Reading a nanobody interface on a bacterial nuclear transport factor 2 family protein

The starting design is a 112-residue nanobody set against a bacterial protein of the nuclear transport factor 2 family. Structures and changes in binding are all computed, and none has been measured. Numbering runs sequentially along each chain, not by an antibody scheme.

Target: MNRLIAALFALLATTAAAQDTDAEGELRQLLDEFMAGASANDAEMHDRFWSEDLVYTSSSGKRFGKAEIMQGLAEAPAEPEQAGPTYSARAVETRVFGDTAVITFTLVASTDGDEETRYFNTGVFRLDSDQWRAVAWQATKAVD

Starting design: EVQLVESGGGLVQAGGSLRLSCVASGIFPGLDNMAWYRQPPGNERDWVATILDDTIYYADSVKGRFTVSRDNAKNTLYLQMNSLEPEDTATYYCWDYDWGIWGQGTLVTVSS

Co-folded model of the target and the binder:
Amino acid sequence: MNRLIAALFALLATTAAAQDTDAEGELRQLLDEFMAGASANDAEMHDRFWSEDLVYTSSSGKRFGKAEIMQGLAEAPAEPEQAGPTYSARAVETRVFGDTAVITFTLVASTDGDEETRYFNTGVFRLDSDQWRAVAWQATKAVD
Amino acid sequence: EVQLVESGGGLVQAGGSLRLSCVASGIFPGLDNMAWYRQPPGNERDWVATILDDTIYYADSVKGRFTVSRDNAKNTLYLQMNSLEPEDTATYYCWDYDWGIWGQGTLVTVSS
Repeated sequence: MNRLIAALFALLATTAAAQDTDAEGELRQLLDEFMAGASANDAEMHDRFWSEDLVYTSSSGKRFGKAEIMQGLAEAPAEPEQAGPTYSARAVETRVFGDTAVITFTLVASTDGDEETRYFNTGVFRLDSDQWRAVAWQATKAVD
Repeated sequence: EVQLVESGGGLVQAGGSLRLSCVASGIFPGLDNMAWYRQPPGNERDWVATILDDTIYYADSVKGRFTVSRDNAKNTLYLQMNSLEPEDTATYYCWDYDWGIWGQGTLVTVSS
């Protein structure tokens, strides 16, 4: 159902270095938790993830905010995990600039080895009261 | 305000065909990230098909019999249903992934 932002992957590393390294780890964990919650249609995770002033631009050129996302989740039925395409994230990169961060990744949708649909995703996060939240999101269909 | 309205449902004999429409109002472009679901009487909604841009995914139960297409100039998503079986009896809904909105549904009844 809402599998455009689904799945996966964490990496834990020992602390060694800069505050940017710590923030990167937090953001990777947040993204992993969000991907798990998005697959489960988890309204609490979406409420945690998006900032109230979010601007979301979809791959179809639609623009909306957190209120529209939360409304859609409230109206969506529960879905079995095995229904529809599966989603994974590849090539996740995080860049931290103080209280602002940018995450880029490739979202991949597929079924049983069928043709993949790939989207380049860019998310901008702001640290607010010790919590990272997405303030801007752009998904664009990969063309190749 | 964006609304989705399904139409084209009705009563059809087994083996028959039916084409459903889902018309989107108020927004554009397009119906690029959409799905069809169905709810059989007394059951939960089941996934039927998903279109993500130019790639279409089908549930195994409808693969080869159902075809999704889209006409962005008319803001319409279609579901062509061929070789209908009584098990296809359901209320059919379209869903927009971007806004997370449902249509109100159109009833398809397939008689044996």

The binder's CDR2 loop lies along the target's strands, with Tyr57 against target Pro85, Ser110 and Thr111. In CDR3, Asp96 and Asp98 form salt bridges with target Lys62. CDR1 reaches target Ser59 and Ser60, while framework residues meet the stretch from target Glu75 to Gly84. Each candidate is compared with its parent, the best design so far.

The first candidate carries Leu52Tyr, Asp53Thr and Tyr57Arg in CDR2, and is predicted to hold the target less well. The parent's Asp53 hydrogen-bonds to target Tyr119, and its Tyr57 to target Ala109, Glu115 and Thr117. Either substitution could disturb these bonds, but the candidate's placement is too uncertain to tell.

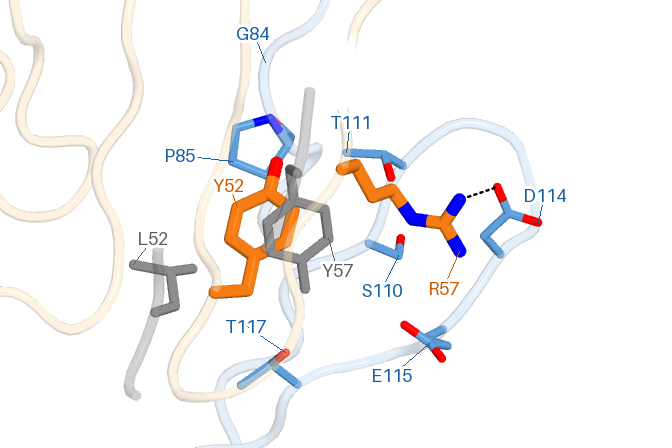
Tyr57Arg and Leu52Tyr near target Pro85, Thr111 and Thr117, with old side chains gray, new ones orange and target residues blue. Each close-up shows one of several predicted models, with close polar atoms joined by dashes; the text follows the consensus of the predictions, so the two can differ.

With Asp98Glu in CDR3, the binder is expected to perform about like the parent. The pose shifts, and the longer acid trades its bonds with target Ser60 and Lys62 for hydrogen bonds to target Tyr56 and Ser59. The exchange appears roughly even, and the parent stays.

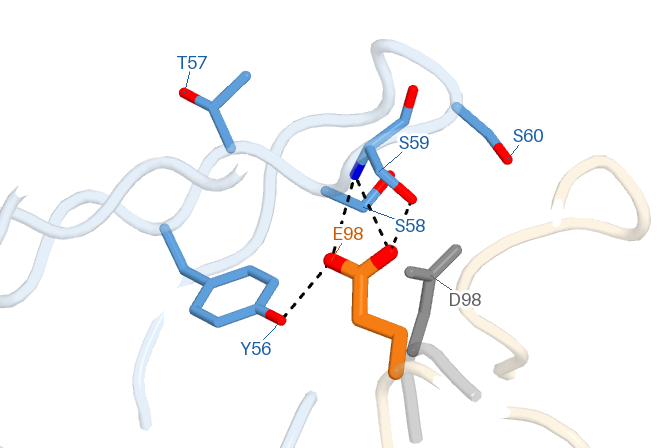
Asp98Glu near target Tyr56, Ser59 and Ser60, with the old binder laid onto the new pose.

Computationally, the binder carrying Ile101Val in CDR3 compares unfavorably with the parent. Ile101 only grazes target Glu75, so the contacts do not explain the loss, and the candidate has no dependable pose.

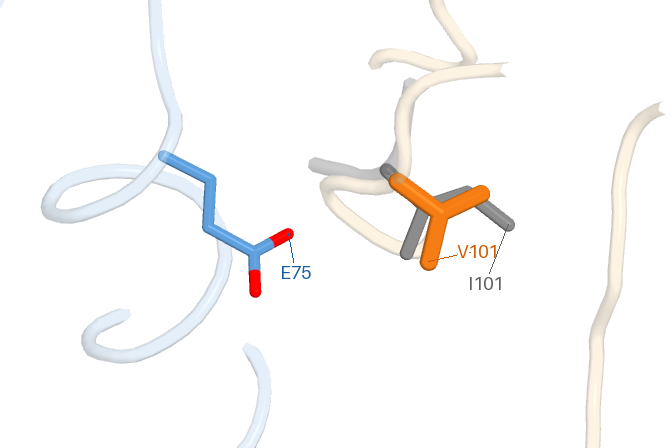
Ile101Val beside target Glu75.

According to the prediction, Asp53Glu and Asp54Tyr in CDR2, with Trp95Glu in CDR3, weaken the binder's hold. Both parental aspartates lie by target Lys141, and Trp95 rests on target Ala76. The candidate cannot be placed reliably, and no mutation can be singled out.

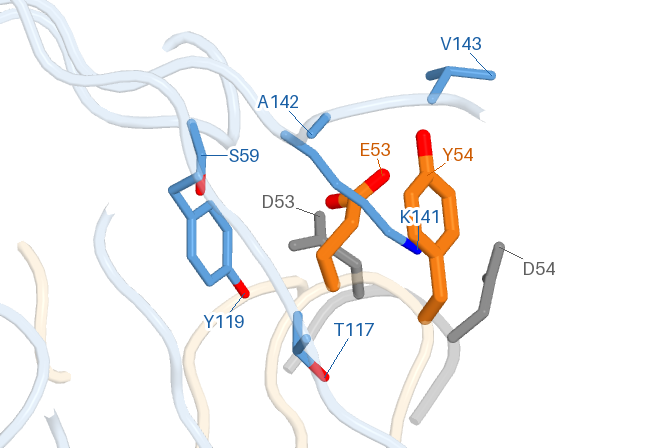
Asp54Tyr and Asp53Glu near target Tyr119 and Lys141, with the variant laid onto the parent's pose.

Given Gly30Met in CDR1 and Tyr97Arg and Gly100Asp in CDR3, the modelled binder falls far below the parent. The glycines only brush the target, at Lys62 and at Gly72 and Glu75 respectively, and Tyr97 has no steady partner. An acid near target Glu75 might be repelled, though the pose is too doubtful to confirm this.

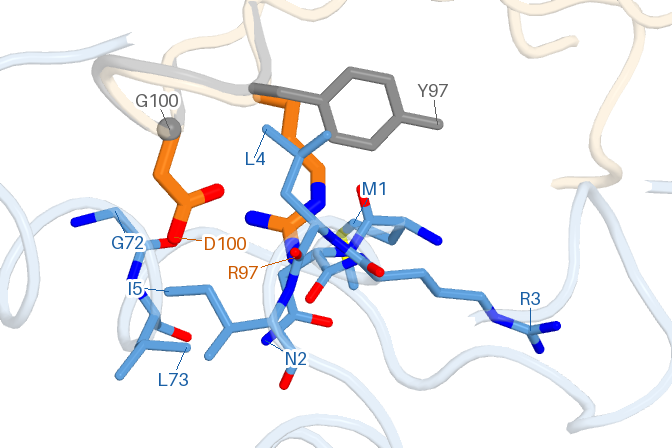
Gly100Asp and Tyr97Arg with target Met1 to Ile5, Gly72 and Leu73, the variant laid onto the parent's pose.

The candidate carrying Asp53Ala, Asp54Thr and Thr55Ile in CDR2 is computed to bind far less favorably. Alanine and isoleucine cannot make the side-chain hydrogen bonds that Asp53 and Thr55 offer target Tyr119 and Thr117. That is a plausible cost, although no trustworthy pose emerges.

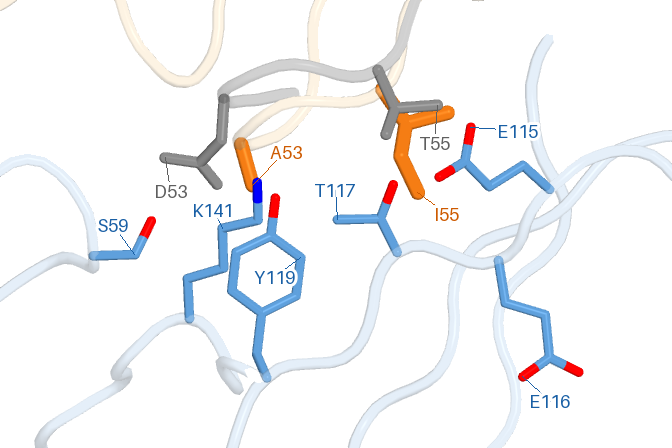
Asp53Ala and Thr55Ile near target Thr117, Tyr119 and Lys141, with the variant laid onto the parent's pose.

Gly30Val, Trp99Leu and Gly100Tyr are predicted to make the binder far better at holding the target. The pose shifts. Val30 meets target Ser60, and Leu99 keeps the tryptophan's contact with target Lys62 but leaves target Phe64. Where glycine offered almost nothing, Tyr100 settles against target Tyr56, Phe64, Ile69 and Leu73. Covering this hydrophobic patch with a ring is a likely benefit, though the mutations share the credit. This candidate becomes the parent.

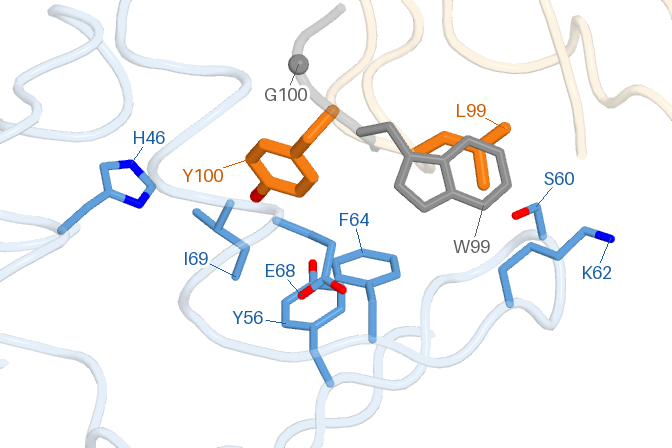
Gly100Tyr and Trp99Leu near target Tyr56, Lys62, Phe64 and Ile69.

With Pro29Ser in CDR1, the binder is expected to underperform the parent by a wide margin. Pro29 has no steady target contact, and the candidate's placement is uncertain. Proline restricts the backbone, so it may help by holding the loop in shape.

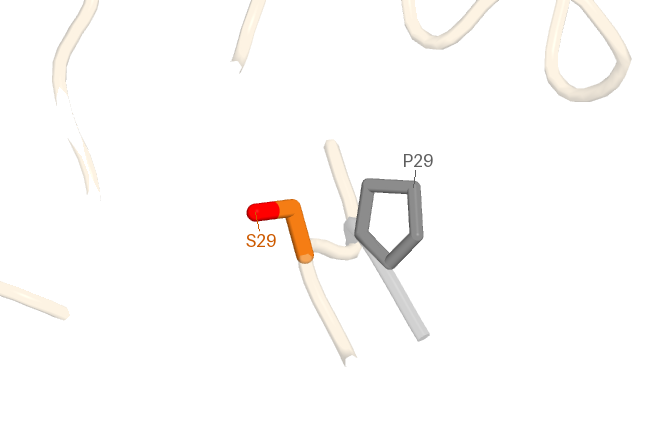
Pro29Ser, with no target residue close enough to be drawn.

Computationally, the binder carrying Tyr57Phe, Trp95Glu and Asp98Glu compares favorably with the parent. The pose shifts again. Phe57 gives up the tyrosine's hydrogen bonds but lies against target Pro85, Ala109, Ser110, Thr111, Glu115 and Thr117. Glu95 has no steady partner, whereas Trp95 touched target Gly72. Glu98 trades a hydrogen bond to target Ser59 for bonds to Ser58 and Ser60 and a salt bridge with Lys62. Asp98Glu alone was neutral earlier, so its effect may depend on context. All three mutations are carried forward.

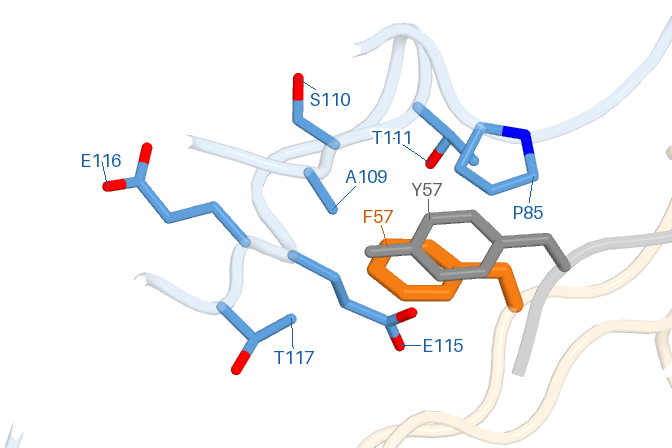
Tyr57Phe among target Pro85, Ala109, Thr111 and Thr117.

According to the prediction, Phe57Thr makes the binder far worse at holding the target. Of the ring's partners, threonine retains only target Thr111, and binder Trp47 and Thr55 also lose contacts. This lone mutation suggests that the site needs a broad side chain to span it.

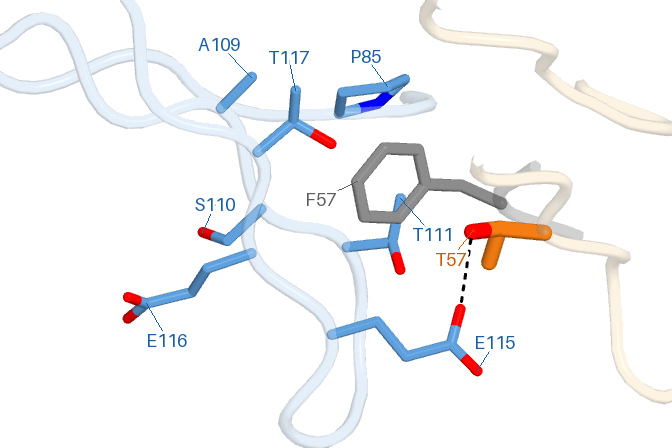
Phe57Thr near target Pro85, Thr111 and Thr117.

Given Val30Ser, Phe57Gln and Asp96Thr, the modelled binder trails the parent badly. The parent's Val30 touches target Lys62, and Asp96 pairs with that lysine's charge. Losing the acid and the ring together could be costly, but there is no reliable pose to check.

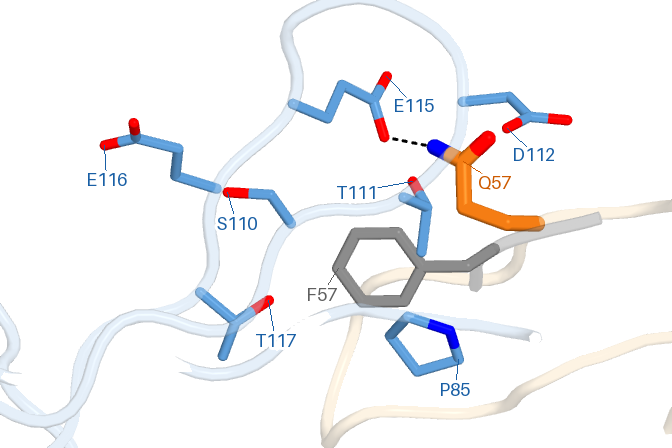
Phe57Gln near target Pro85, Thr111 and Glu115.

The candidate carrying Val30Thr, Leu52Ile and Thr55His is computed to bind much less favorably. Thr30 loses valine's contacts with target Lys62, and His55 only skims target Thr117, where threonine sat snugly. Ile52 adds target Tyr87 to leucine's partners, apparently too little to compensate.

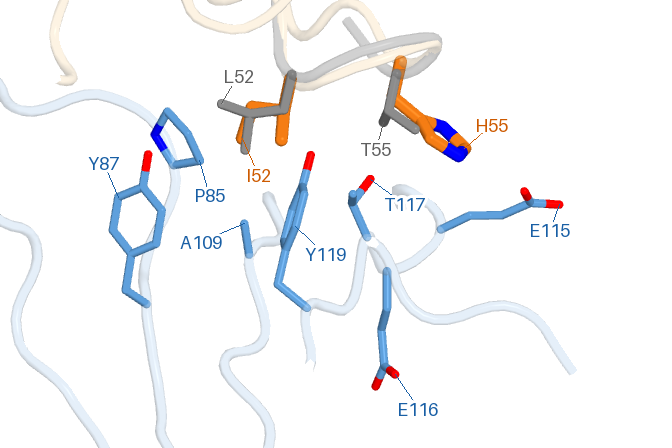
Leu52Ile and Thr55His near target Tyr87, Thr117 and Tyr119.

Tyr97Val in CDR3 is predicted to improve the binder's hold. Tyr97 touches and hydrogen-bonds to target Tyr87, whereas valine has no steady partner, and binder Val30 also loses its backbone bond to target Lys62. The contacts do not explain the gain; perhaps valine suits the loop's shape. This candidate becomes the parent.

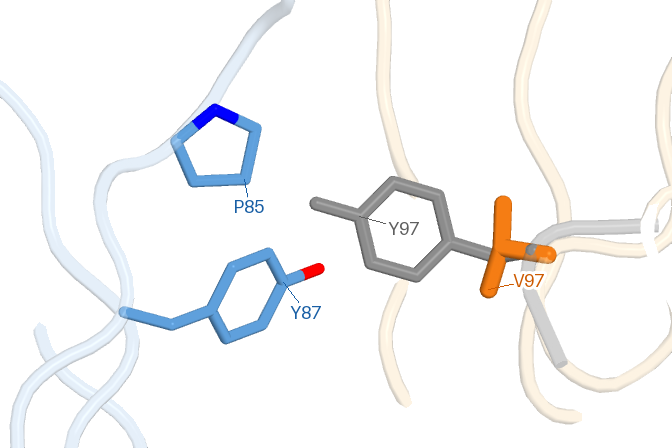
Tyr97Val near target Pro85 and Tyr87.

With Phe57Val, Glu98Asp and Tyr100His, the binder is expected to fall far short of the parent. Val57 reaches only target Thr111 and Glu116. The parent's Tyr100 touches target Asn41, Ile69, Gly72 and Leu73 and hydrogen-bonds to target His46, but His100 keeps only Leu73. Asp98 retains the salt bridge, so the shrunken contacts at 57 and 100 are the likelier causes.

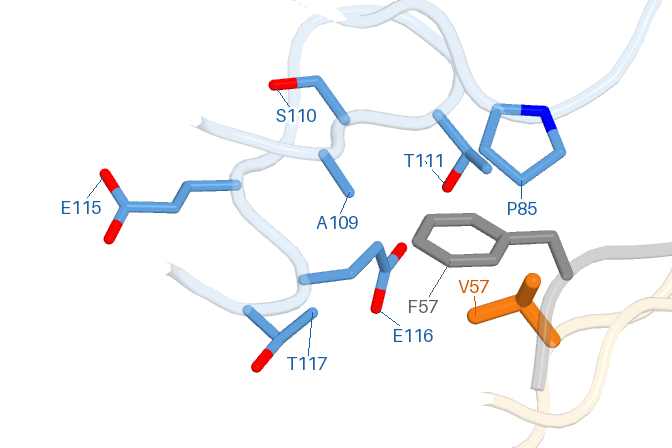
Phe57Val near target Pro85, Thr111 and Glu116.

Computationally, the binder carrying Asp53Lys compares unfavorably with the parent. Lysine gains a hydrogen bond to the backbone of target Ser59 but loses the one to target Tyr119. It also puts a positive charge beside target Lys141, where an acid is probably more comfortable.

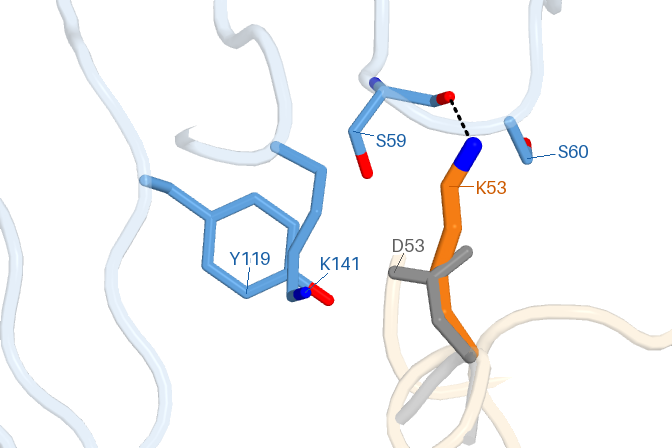
Asp53Lys near target Ser59, Tyr119 and Lys141.

According to the prediction, Asn33Ser in CDR1, with Thr50Leu and Phe57His in CDR2, greatly weakens the binder's hold. Ser33 loses asparagine's hydrogen bond to target Ser59, while Leu50 still meets target Pro85. His57 hydrogen-bonds to target Thr117 but leaves Pro85, Ala109 and Ser110, suggesting that a smaller, polar ring covers this surface poorly.

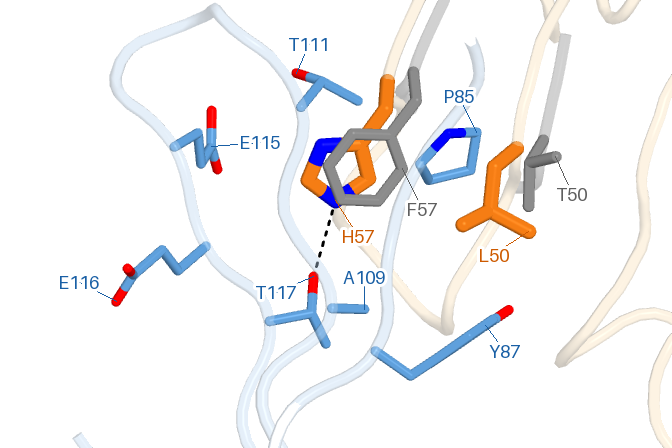
Phe57His and Thr50Leu near target Pro85, Thr111 and Thr117.

Given Phe57Ile, Glu98Tyr and Tyr100Phe, the modelled binder underperforms the parent. Ile57 touches only target Pro85 and Glu116. Tyr98 gains target Tyr56 and Phe64 but forfeits the salt bridge to target Lys62. Phe100 keeps the tyrosine's neighbors without its hydrogen bond to target His46. Any of these losses could contribute.

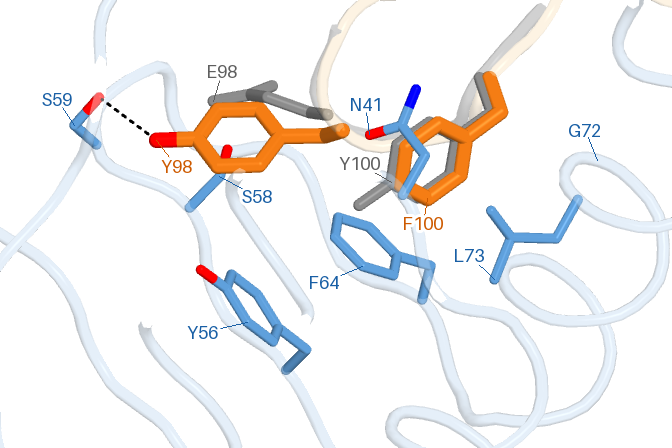
Tyr100Phe and Glu98Tyr near target Asn41, Tyr56, Phe64 and Leu73.

The best design overall is the Tyr97Val candidate, predicted to bind far better than the start, with a confidently modelled interface. It carries Gly30Val, Tyr57Phe, Trp95Glu, Tyr97Val, Asp98Glu, Trp99Leu and Gly100Tyr.

Final design: EVQLVESGGGLVQAGGSLRLSCVASGIFPVLDNMAWYRQPPGNERDWVATILDDTIFYADSVKGRFTVSRDNAKNTLYLQMNSLEPEDTATYYCEDVELYIWGQGTLVTVSS

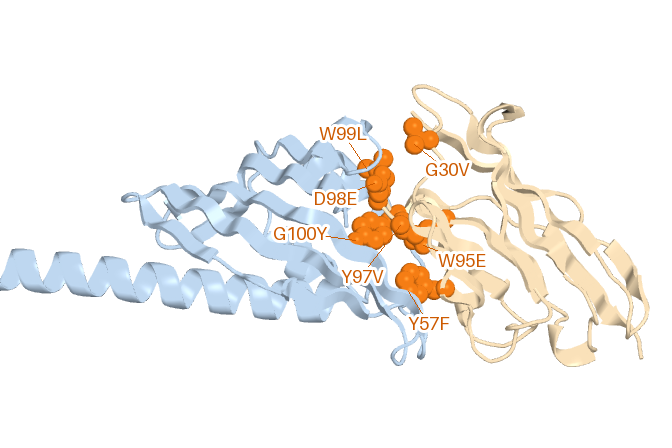
The whole final complex, with the target pale blue, the binder pale orange and side chains that differ from the start as orange spheres.

For this target, the predictions favor two large aromatic anchors on the binder. Phenylalanine at 57 spans the surface from target Pro85 to Thr117. Tyrosine at 100 lies against the helical face at target Ile69 and Leu73 and bonds to His46, though its mutations always came with others. Between them, target Lys62 is met by acids at binder 96 and 98, flanked by Val30, while Leu99 covers target Phe64. Binder Asn33, Asp53 and Thr55 supply compact polar side chains at target Ser59, Tyr119 and Thr117, and framework Tyr37, Arg45, Trp47 and Trp102 support the target loop from Ala76 to Pro85.

The predictions argue against a small side chain at binder 57 or a positive charge at 53. They also favor keeping Pro29 and Ile101, and valine over tyrosine at 97, even though these residues make little direct contact with the target.